# Fitting a minibinder to Chlamydia CutA

The surface this binder covers on CutA, the divalent-cation tolerance protein of Chlamydia, takes in a helix, parts of several strands, neighboring loops and the C-terminal tail. The binder is an 80-residue miniprotein.

Target sequence: MTAVLILTSFPSEESARSLARHLITERLASCVHVFPKGTSTYLWEGKLCESEEHHIQIKSIDIRFSEICLAIQEFSGYEVPEVLLFPIENGDPRYLNWLTILSYPEKPPLSD

Starting binder: GPPRRRRLDRKAKARVALTVIIDGRVYAAIFPVFSDSEAAVREIGRRILRAKKEYVEQWRRENGGREPKEVEVYVPRRRR

The predicted pose of the binder on its target:
């Protein structure tokens, strides 16, 4: 079980904050940081696109990833949302312990 | 940003989330569930095992044909 940083982007602050509250109350994440609006630049169907999005950083543990992906899909409405997972290699051990405890399910899901 | 906007609009009664961790590499899948019949439950079980097998094979290809030391599978008992 490893602490992870999960990155995503949402089109509105309202939906981003709703996701954040959901993740915390369901113990899917220990901390969710919603950033101020920024600009995403990318190519889509051969055209240069710009859109305004809110960057979101989610601190959790690896076993929660699929549940977090599902929540992101539901709150964003995207079929293929931007979701990136970064294992946290190291950190203050007291902070990592707090992160892990608050992201751990009350009863572990089935494991292999 | 996200390149397109499409809702999950299938007639699913629920969704099953699967996390597989292979030597620290994380894989995830989400399966729709269309009924609560015994056949549908068995089908979800088969899809989970197939996904695990496919992720292990993918991992092996990406890791020079080595065998993983640890494979963990997490399926929440309740859908979110």
């Amino acid at each position: 079980m490893t602490a992870v940083l999960i990155l995503t982007s949402f089109p509105s602050e309202e939906s981003a904050r709703s996701l954040a509250r959901h993740l915390i109350t369901e113990r899917l994440a220990s901390c969710v940081h919603v950033f101020p609006k920024g600009t995403s630049t990318y190519l889509w169907e051969g055209k240069l696109c710009e859109s305004e999005e809110h960057h979101i950083q989610i601190k959790s543990i690896d076993i929660r990833f699929s549940e977090i992906c599902l929540a992101i899909q539901e709150f964003s409405g995207y079929e293929v949302p931007e979701v990136l997972l970064f294992p946290i290699e190291n950190g203050d051990p007291r902070y990592l312990n707090w992160l892990t405890i608050l992201s751990y399910p009350e009863k572990p899901p089935l494991s292999d | 940003g996200p390149p397109r906007r499409r809702r999950l609009d299938r007639k699913a009664k629920a969704r099953v989330a699967l996390t597989v961790i292979i030597d620290g590499r994380v894989y995830a899948a989400i399966f729709p569930v269309f009924s609560d019949s015994e056949a549908a439950v068995r089908e979800i079980g088969r899809r989970i095992l197939r996904a695990k097998k496919e992720y292990v094979e993918q991992w092996r290809r990406e890791n020079g044909g080595r065998e993983p030391k640890e494979v963990e599978v997490y399926v929440p008992r309740r859908r979110r």

Every structure and outcome here is computed, and none is measured. In each trial, a script makes substitutions in the template, the best binder so far.

## Trial 1: leucine 18, threonine 19 and valine 73 to phenylalanine

On the binder's first strand, Leu18 grazes target Ser66 and Thr19 hydrogen-bonds to it, while third-strand Val73 has no steady partner. Can three aromatic rings fit?

Result: The variant ranks far lower, with no reliable pose. Phenylalanine lacks threonine's hydroxyl, so lost hydrogen bonding may contribute, as may crowding.

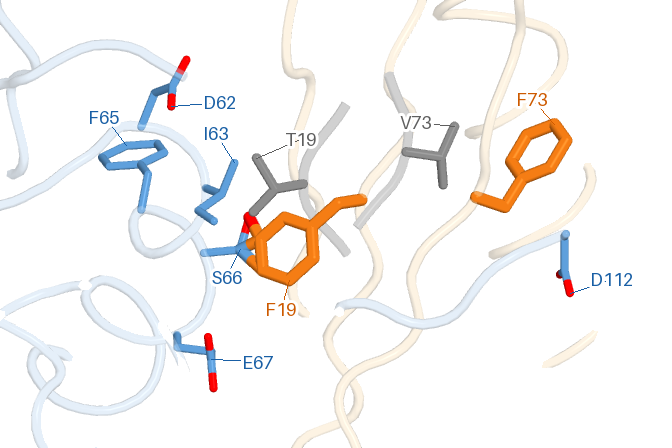
Phenylalanines at binder positions 19 and 73 near target Ile63, Ser66 and Asp112, with old side chains gray, new ones orange and target residues blue. Throughout, dashed lines are the polar contacts of just the one model drawn; only those that persist from model to model count as bonds in the text.

## Trial 2: alanine 28 to serine, lysine 52 to alanine

Second-strand Ala28 rests against target Phe65 and Ser66, and helical Lys52 makes no lasting contact. What does adding a hydroxyl while removing a charge do?

Result: The pair is expected to hurt, and the binder's placement becomes uncertain. A polar group may suit Phe65 poorly, though either substitution could be responsible.

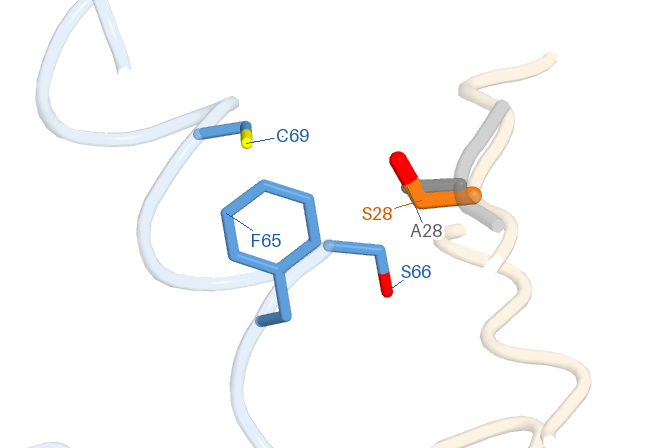
Alanine 28 to serine, beside target Phe65, Ser66 and Cys69.

## Trial 3: proline 2 to leucine, leucine 18 to valine, alanine 28 to isoleucine

Pro2, in the binder's N-terminal loop, brushes target Tyr42. Leu18 skims target Ser66, and Ala28 meets both that serine and Phe65. How do different hydrophobic shapes fare?

Result: This is a much poorer predicted binder, without a dependable pose. Isoleucine may be too bulky for alanine's space.

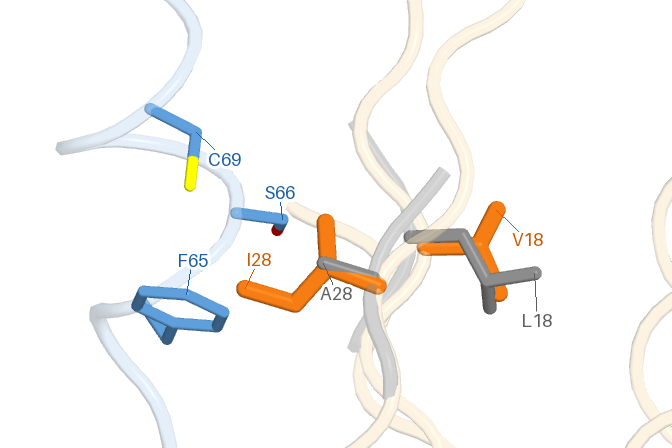
Alanine 28 to isoleucine and leucine 18 to valine, overlaid on the earlier pose near target Phe65, Ser66 and Cys69.

## Trial 4: arginine 6 to alanine, valine 73 to threonine, tyrosine 74 to glutamate

Loop residue Arg6 lightly touches target Gly77, Tyr78 and Glu79. Val73 has no regular partner, but Tyr74 leans on target Ile63. Does a shorter loop side chain with a more polar third strand suit CutA?

Result: The calculation strongly disfavors the set and settles on no pose. Trading a ring for a charge beside hydrophobic Ile63 is one plausible cost.

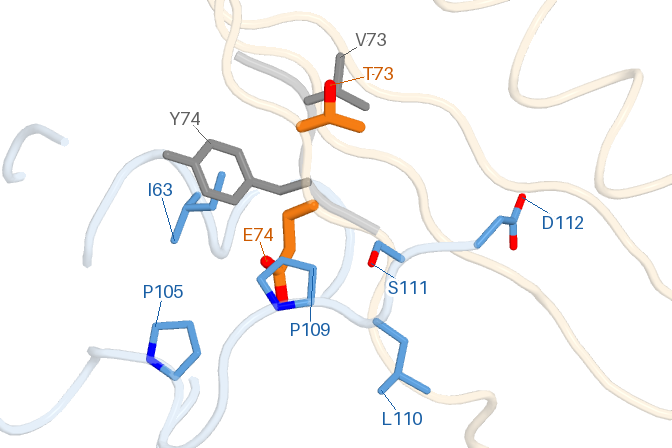
Tyrosine 74 to glutamate and valine 73 to threonine, near target Ile63, Pro109 and Leu110.

## Trial 5: glycine 1 to serine, leucine 18 to methionine

Gly1 hydrogen-bonds through its backbone to target Ser40 and Glu53, and Leu18 just reaches target Ser66. What follows from a terminal hydroxyl and an unbranched side chain?

Result: The variant ranks higher and becomes the template. Ser1 keeps the backbone bond to Glu53 and adds hydrogen bonds to target Glu53 and Glu82. Met18's backbone bonds to Ser66, and binder Thr19 gains a bond to target Ile63's backbone. These added bonds probably help, but the credit cannot be divided.

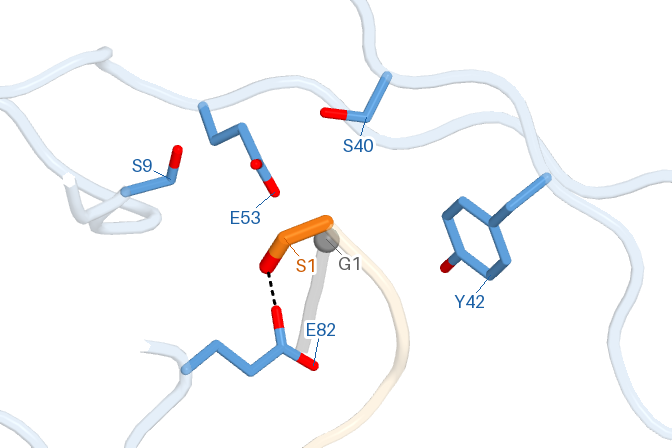
Glycine 1 to serine, among target Ser40, Glu53 and Glu82.

## Trial 6: arginine 6 to glutamate, valine 26 to tryptophan

Arg6 now shares a backbone hydrogen bond with target Glu79, while second-strand Val26 sits on target Phe65 and Leu85. What happens with a reversed charge and a large ring?

Result: The pair is predicted to be harmful. Trp26 adds contacts with target Asp62 and Pro87, but Glu6 loses the backbone bond and binder Ile21 leaves target Ile63. Those losses may outweigh the extra packing.

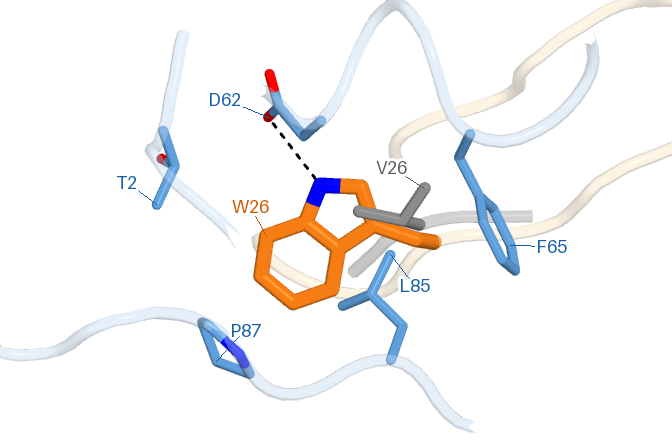
Valine 26 to tryptophan, against target Asp62, Phe65, Leu85 and Pro87.

## Trial 7: alanine 17 to proline, phenylalanine 34 to methionine

First-strand Ala17 lies against target Ser66, and loop residue Phe34 has no steady contact. How does proline sit in this strand?

Result: The calculation favors the pair, and both carry forward. Pro17 touches target Ser66, Glu67 and Leu70, and binder Pro2 gains contact with target Trp44. Proline's ring plausibly fills space along the helix, though an indirect effect from Met34, still without a partner, remains possible.

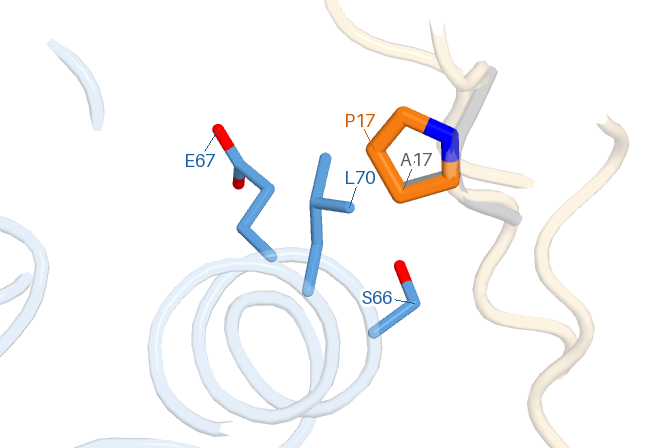
Alanine 17 to proline, beside target Ser66, Glu67 and Leu70.

## Trial 8: aspartate 9 to serine, lysine 11 to arginine, proline 76 to tryptophan

Loop residues Asp9 and Lys11 make no sustained contact, and third-strand Pro76 touches target Glu67. What does a much larger ring do there?

Result: This better predicted binder becomes the template. Trp76 hydrogen-bonds to target Ile63's backbone and nestles among Ile63, Arg64, Glu67, Pro105 and Pro109. Binder Arg77 gains a bond to target Pro108's backbone and binder Arg79 a salt bridge to target Glu26, although binder Tyr74 loses its bond to Arg64. Ser9 and Arg11 find no partners, so tryptophan bridging helix and tail is the likeliest, though untested, explanation.

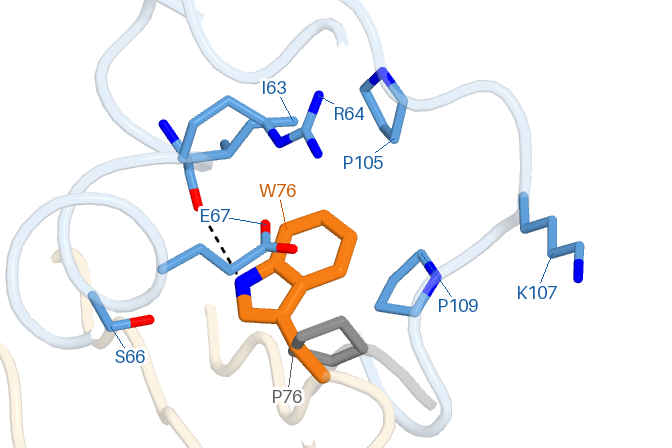
Proline 76 to tryptophan, among target Ile63, Arg64, Glu67, Pro105 and Pro109.

## Trial 9: arginine 4 to valine, isoleucine 21 to valine

Loop residue Arg4 rests on target Tyr78, and first-strand Ile21 on target Asp62 and Ile63. Can valine do both jobs?

Result: The design ranks much lower. Val4 contacts target Glu79 instead, forming a backbone hydrogen bond, while Val21 scarcely reaches Ile63. The shorter side chains seem to give up useful packing.

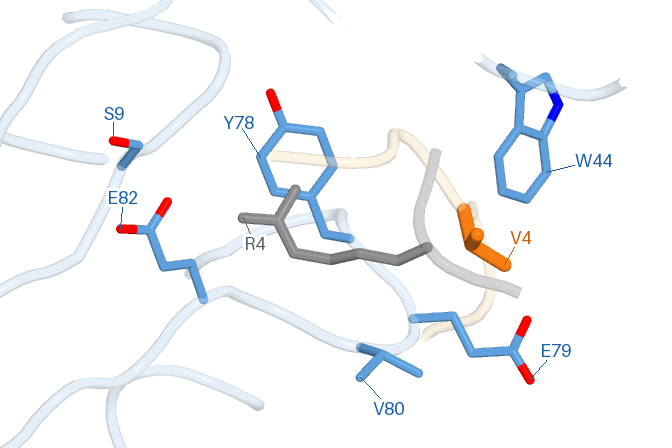
Arginine 4 to valine, near target Tyr78, Glu79 and Val80.

## Trial 10: arginine 6 to tyrosine, alanine 28 to lysine, isoleucine 30 to glutamate

Arg6 grazes target Glu79. On the second strand, Ala28 meets target Phe65 and Ser66, and Ile30 covers target Cys69 and Leu70. How do a ring in the loop and two charges on the strand fare?

Result: They are expected to hurt badly, and no trustworthy pose emerges. Burying charges against this largely nonpolar patch is probably costly.

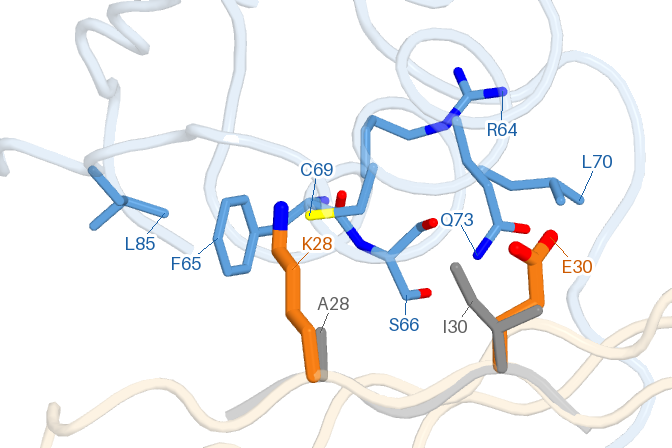
Alanine 28 to lysine and isoleucine 30 to glutamate, overlaid on the earlier pose near target Phe65, Cys69 and Leu70.

## Trial 11: proline 2 to leucine, arginine 6 to tyrosine

Pro2 now lies against target Tyr42 and Trp44, while Arg6 brushes target Glu79. What if only the N-terminal loop changes?

Result: The variant is heavily disfavored, and its position is unresolved. Proline's rigid ring may suit the aromatic pair, but the tyrosine could equally be responsible.

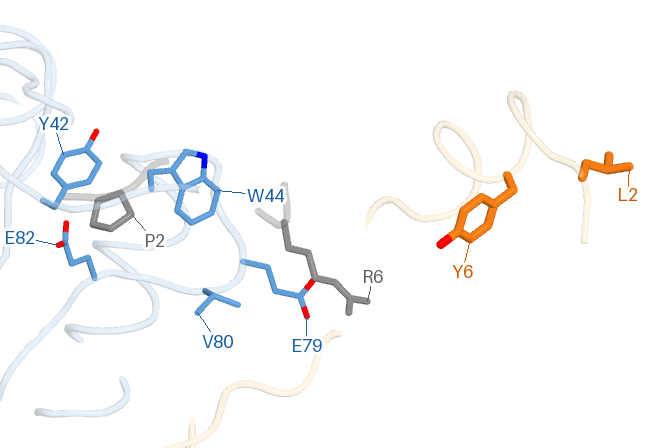
Proline 2 to leucine and arginine 6 to tyrosine, overlaid on the earlier pose near target Tyr42, Trp44 and Glu79.

## Trial 12: valine 26 to isoleucine, arginine 77 to alanine

Val26 touches target Phe65 and Leu85. Loop residue Arg77 lies along target Lys107 and Leu110 and bonds to Pro108's backbone. What comes of lengthening one and trimming the other?

Result: This is a poorer predicted binder. Ile26 adds target Asp62, but Ala77 keeps only a faint touch on Leu110, and binder Arg79 loses its salt bridge to target Glu26. A looser hold on the tail may explain the drop.

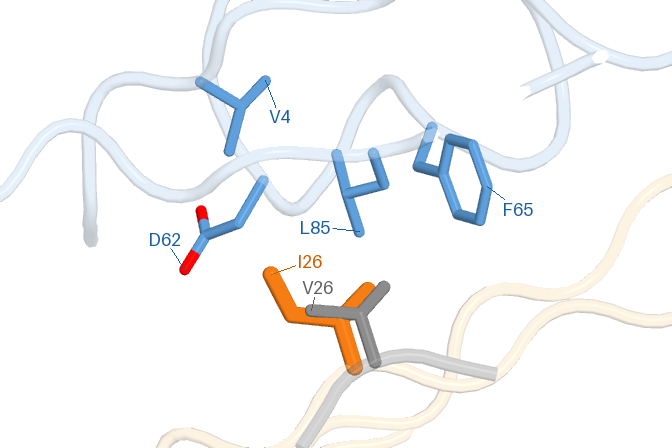
Valine 26 to isoleucine, beside target Asp62, Phe65 and Leu85.

## Trial 13: arginine 5 to tryptophan, isoleucine 30 to valine

Loop residue Arg5 has no regular partner, whereas Ile30 sits on target Cys69 and Leu70. What does growing the first and shrinking the second do?

Result: The pair is predicted to be very harmful. Trp5 reaches target Val80, but Val30 loses steady contact and binder Arg79's bridge to target Glu26 disappears. Valine may be too short to reach the helix.

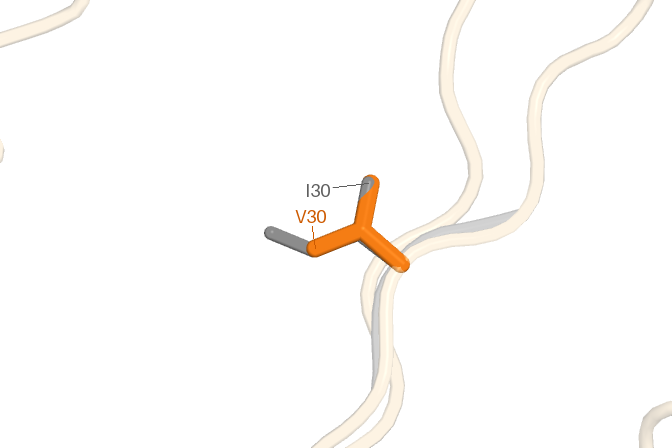
Isoleucine 30 to valine, with the old binder overlaid on the new pose and no target residue near enough to draw.

## Trial 14: arginine 5 to glutamine, arginine 6 to tryptophan

Arg5 makes no lasting contact, and Arg6 only skims target Glu79. Do these loop charges matter?

Result: The variant ranks far lower and cannot be placed reliably. Such sparse contacts do not explain this, though attraction to the acidic target loop may play a part.

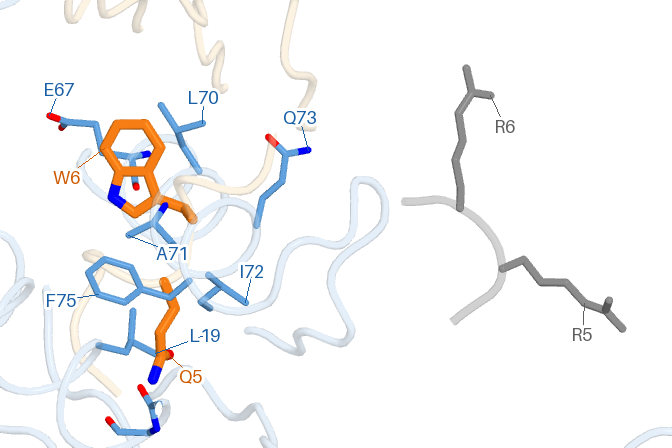
Arginine 5 to glutamine and arginine 6 to tryptophan, overlaid on the earlier pose, with target Leu19, Glu67 and Leu70 among the residues drawn.

## Trial 15: arginine 7 to threonine, alanine 29 to methionine

Loop residue Arg7 brushes target Gly77, Tyr78 and Glu79, and second-strand Ala29 grazes target Ser66. How sensitive are these marginal positions?

Result: The calculation strongly disfavors the pair and yields no convincing pose. The light original contacts leave the cause unclear.

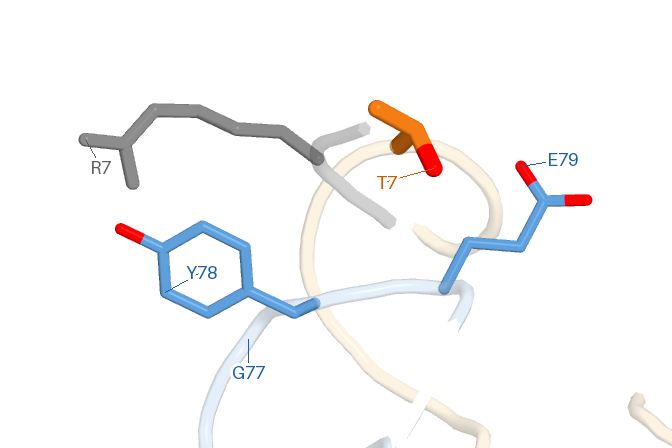
Arginine 7 to threonine, overlaid on the earlier pose near target Gly77, Tyr78 and Glu79.

## Trial 16: arginine 5 to methionine, valine 73 to isoleucine

Arg5 lacks a steady partner, and Val73 now just reaches target Ser111 and Asp112. What do two hydrophobic replacements bring?

Result: They make a far poorer predicted binder, and the pose shifts. Neither new residue holds a contact, and binder Ile21, Trp76 and Arg77 lose their links to target Ile63, Arg64 and Pro108, respectively. The damage appears indirect.

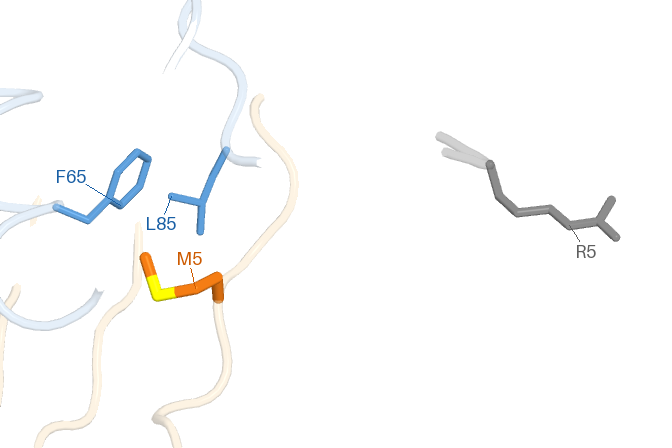
Arginine 5 to methionine, with the old binder overlaid on the new pose near target Phe65 and Leu85.

## Trial 17: leucine 8 to phenylalanine, alanine 28 to asparagine, arginine 77 to glutamate

Loop residue Leu8 rests on target Glu79, Ala28 on target Phe65 and Ser66, and Arg77 holds the target's tail. How do a ring, an amide and a reversed charge combine?

Result: The set is expected to hurt greatly. Asn28 keeps alanine's partners, but Phe8 loses contact, Glu77 hardly touches target Leu110, and binder Arg79's bridge to target Glu26 breaks. As in trial 12, releasing the tail may contribute.

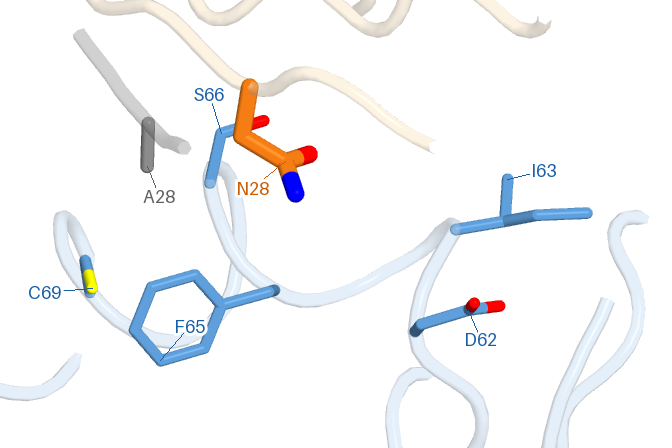
Alanine 28 to asparagine, near target Phe65, Ser66 and Cys69.

## What CutA wants from a binder

The best design is the template from trial 8, carrying Ser1, Ser9, Arg11, Pro17, Met18, Met34 and Trp76. It ranks far higher than the start, with a confidently predicted interface.

Final binder: SPPRRRRLSRRAKARVPMTVIIDGRVYAAIFPVMSDSEAAVREIGRRILRAKKEYVEQWRRENGGREPKEVEVYVWRRRR

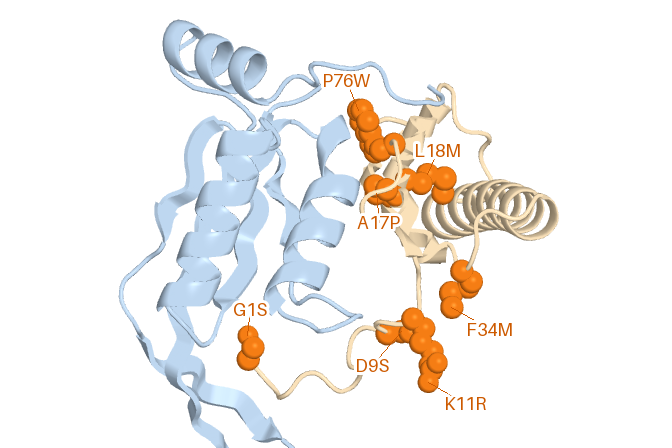
The final complex, with the target pale blue, the binder pale orange and side chains that differ from the start as orange spheres.

Substitutions always came in groups, so preferences at single positions are inferences. Along the target helix from Asp62 to Leu70, the predictions favor closely fitted nonpolar residues: binder Pro17, Ile21, Val26, Ile30 and a small Ala28. Binder Thr19's hydroxyl and Met18's backbone supply hydrogen bonds to target Ser66.

Between helix and tail, they favor aromatic rings at binder positions 74 and 76. Binder Val75 pairs its backbone with target Leu110, Arg77 holds the tail, and Arg79 forms salt bridges to target Glu26 and Glu67. At the binder's N-terminus, they favor a small hydrogen-bond donor facing target Glu53 and Glu82, followed by prolines against target Tyr42 and Trp44.

The predictions argue against shortening binder Ile21 or Ile30, enlarging Val26 or Ala28, and placing charges on the nonpolar patch. Binder Val73 and the arginines at positions 4 to 7 are also best kept: despite their modest contacts, every variant that replaces one ranks lower.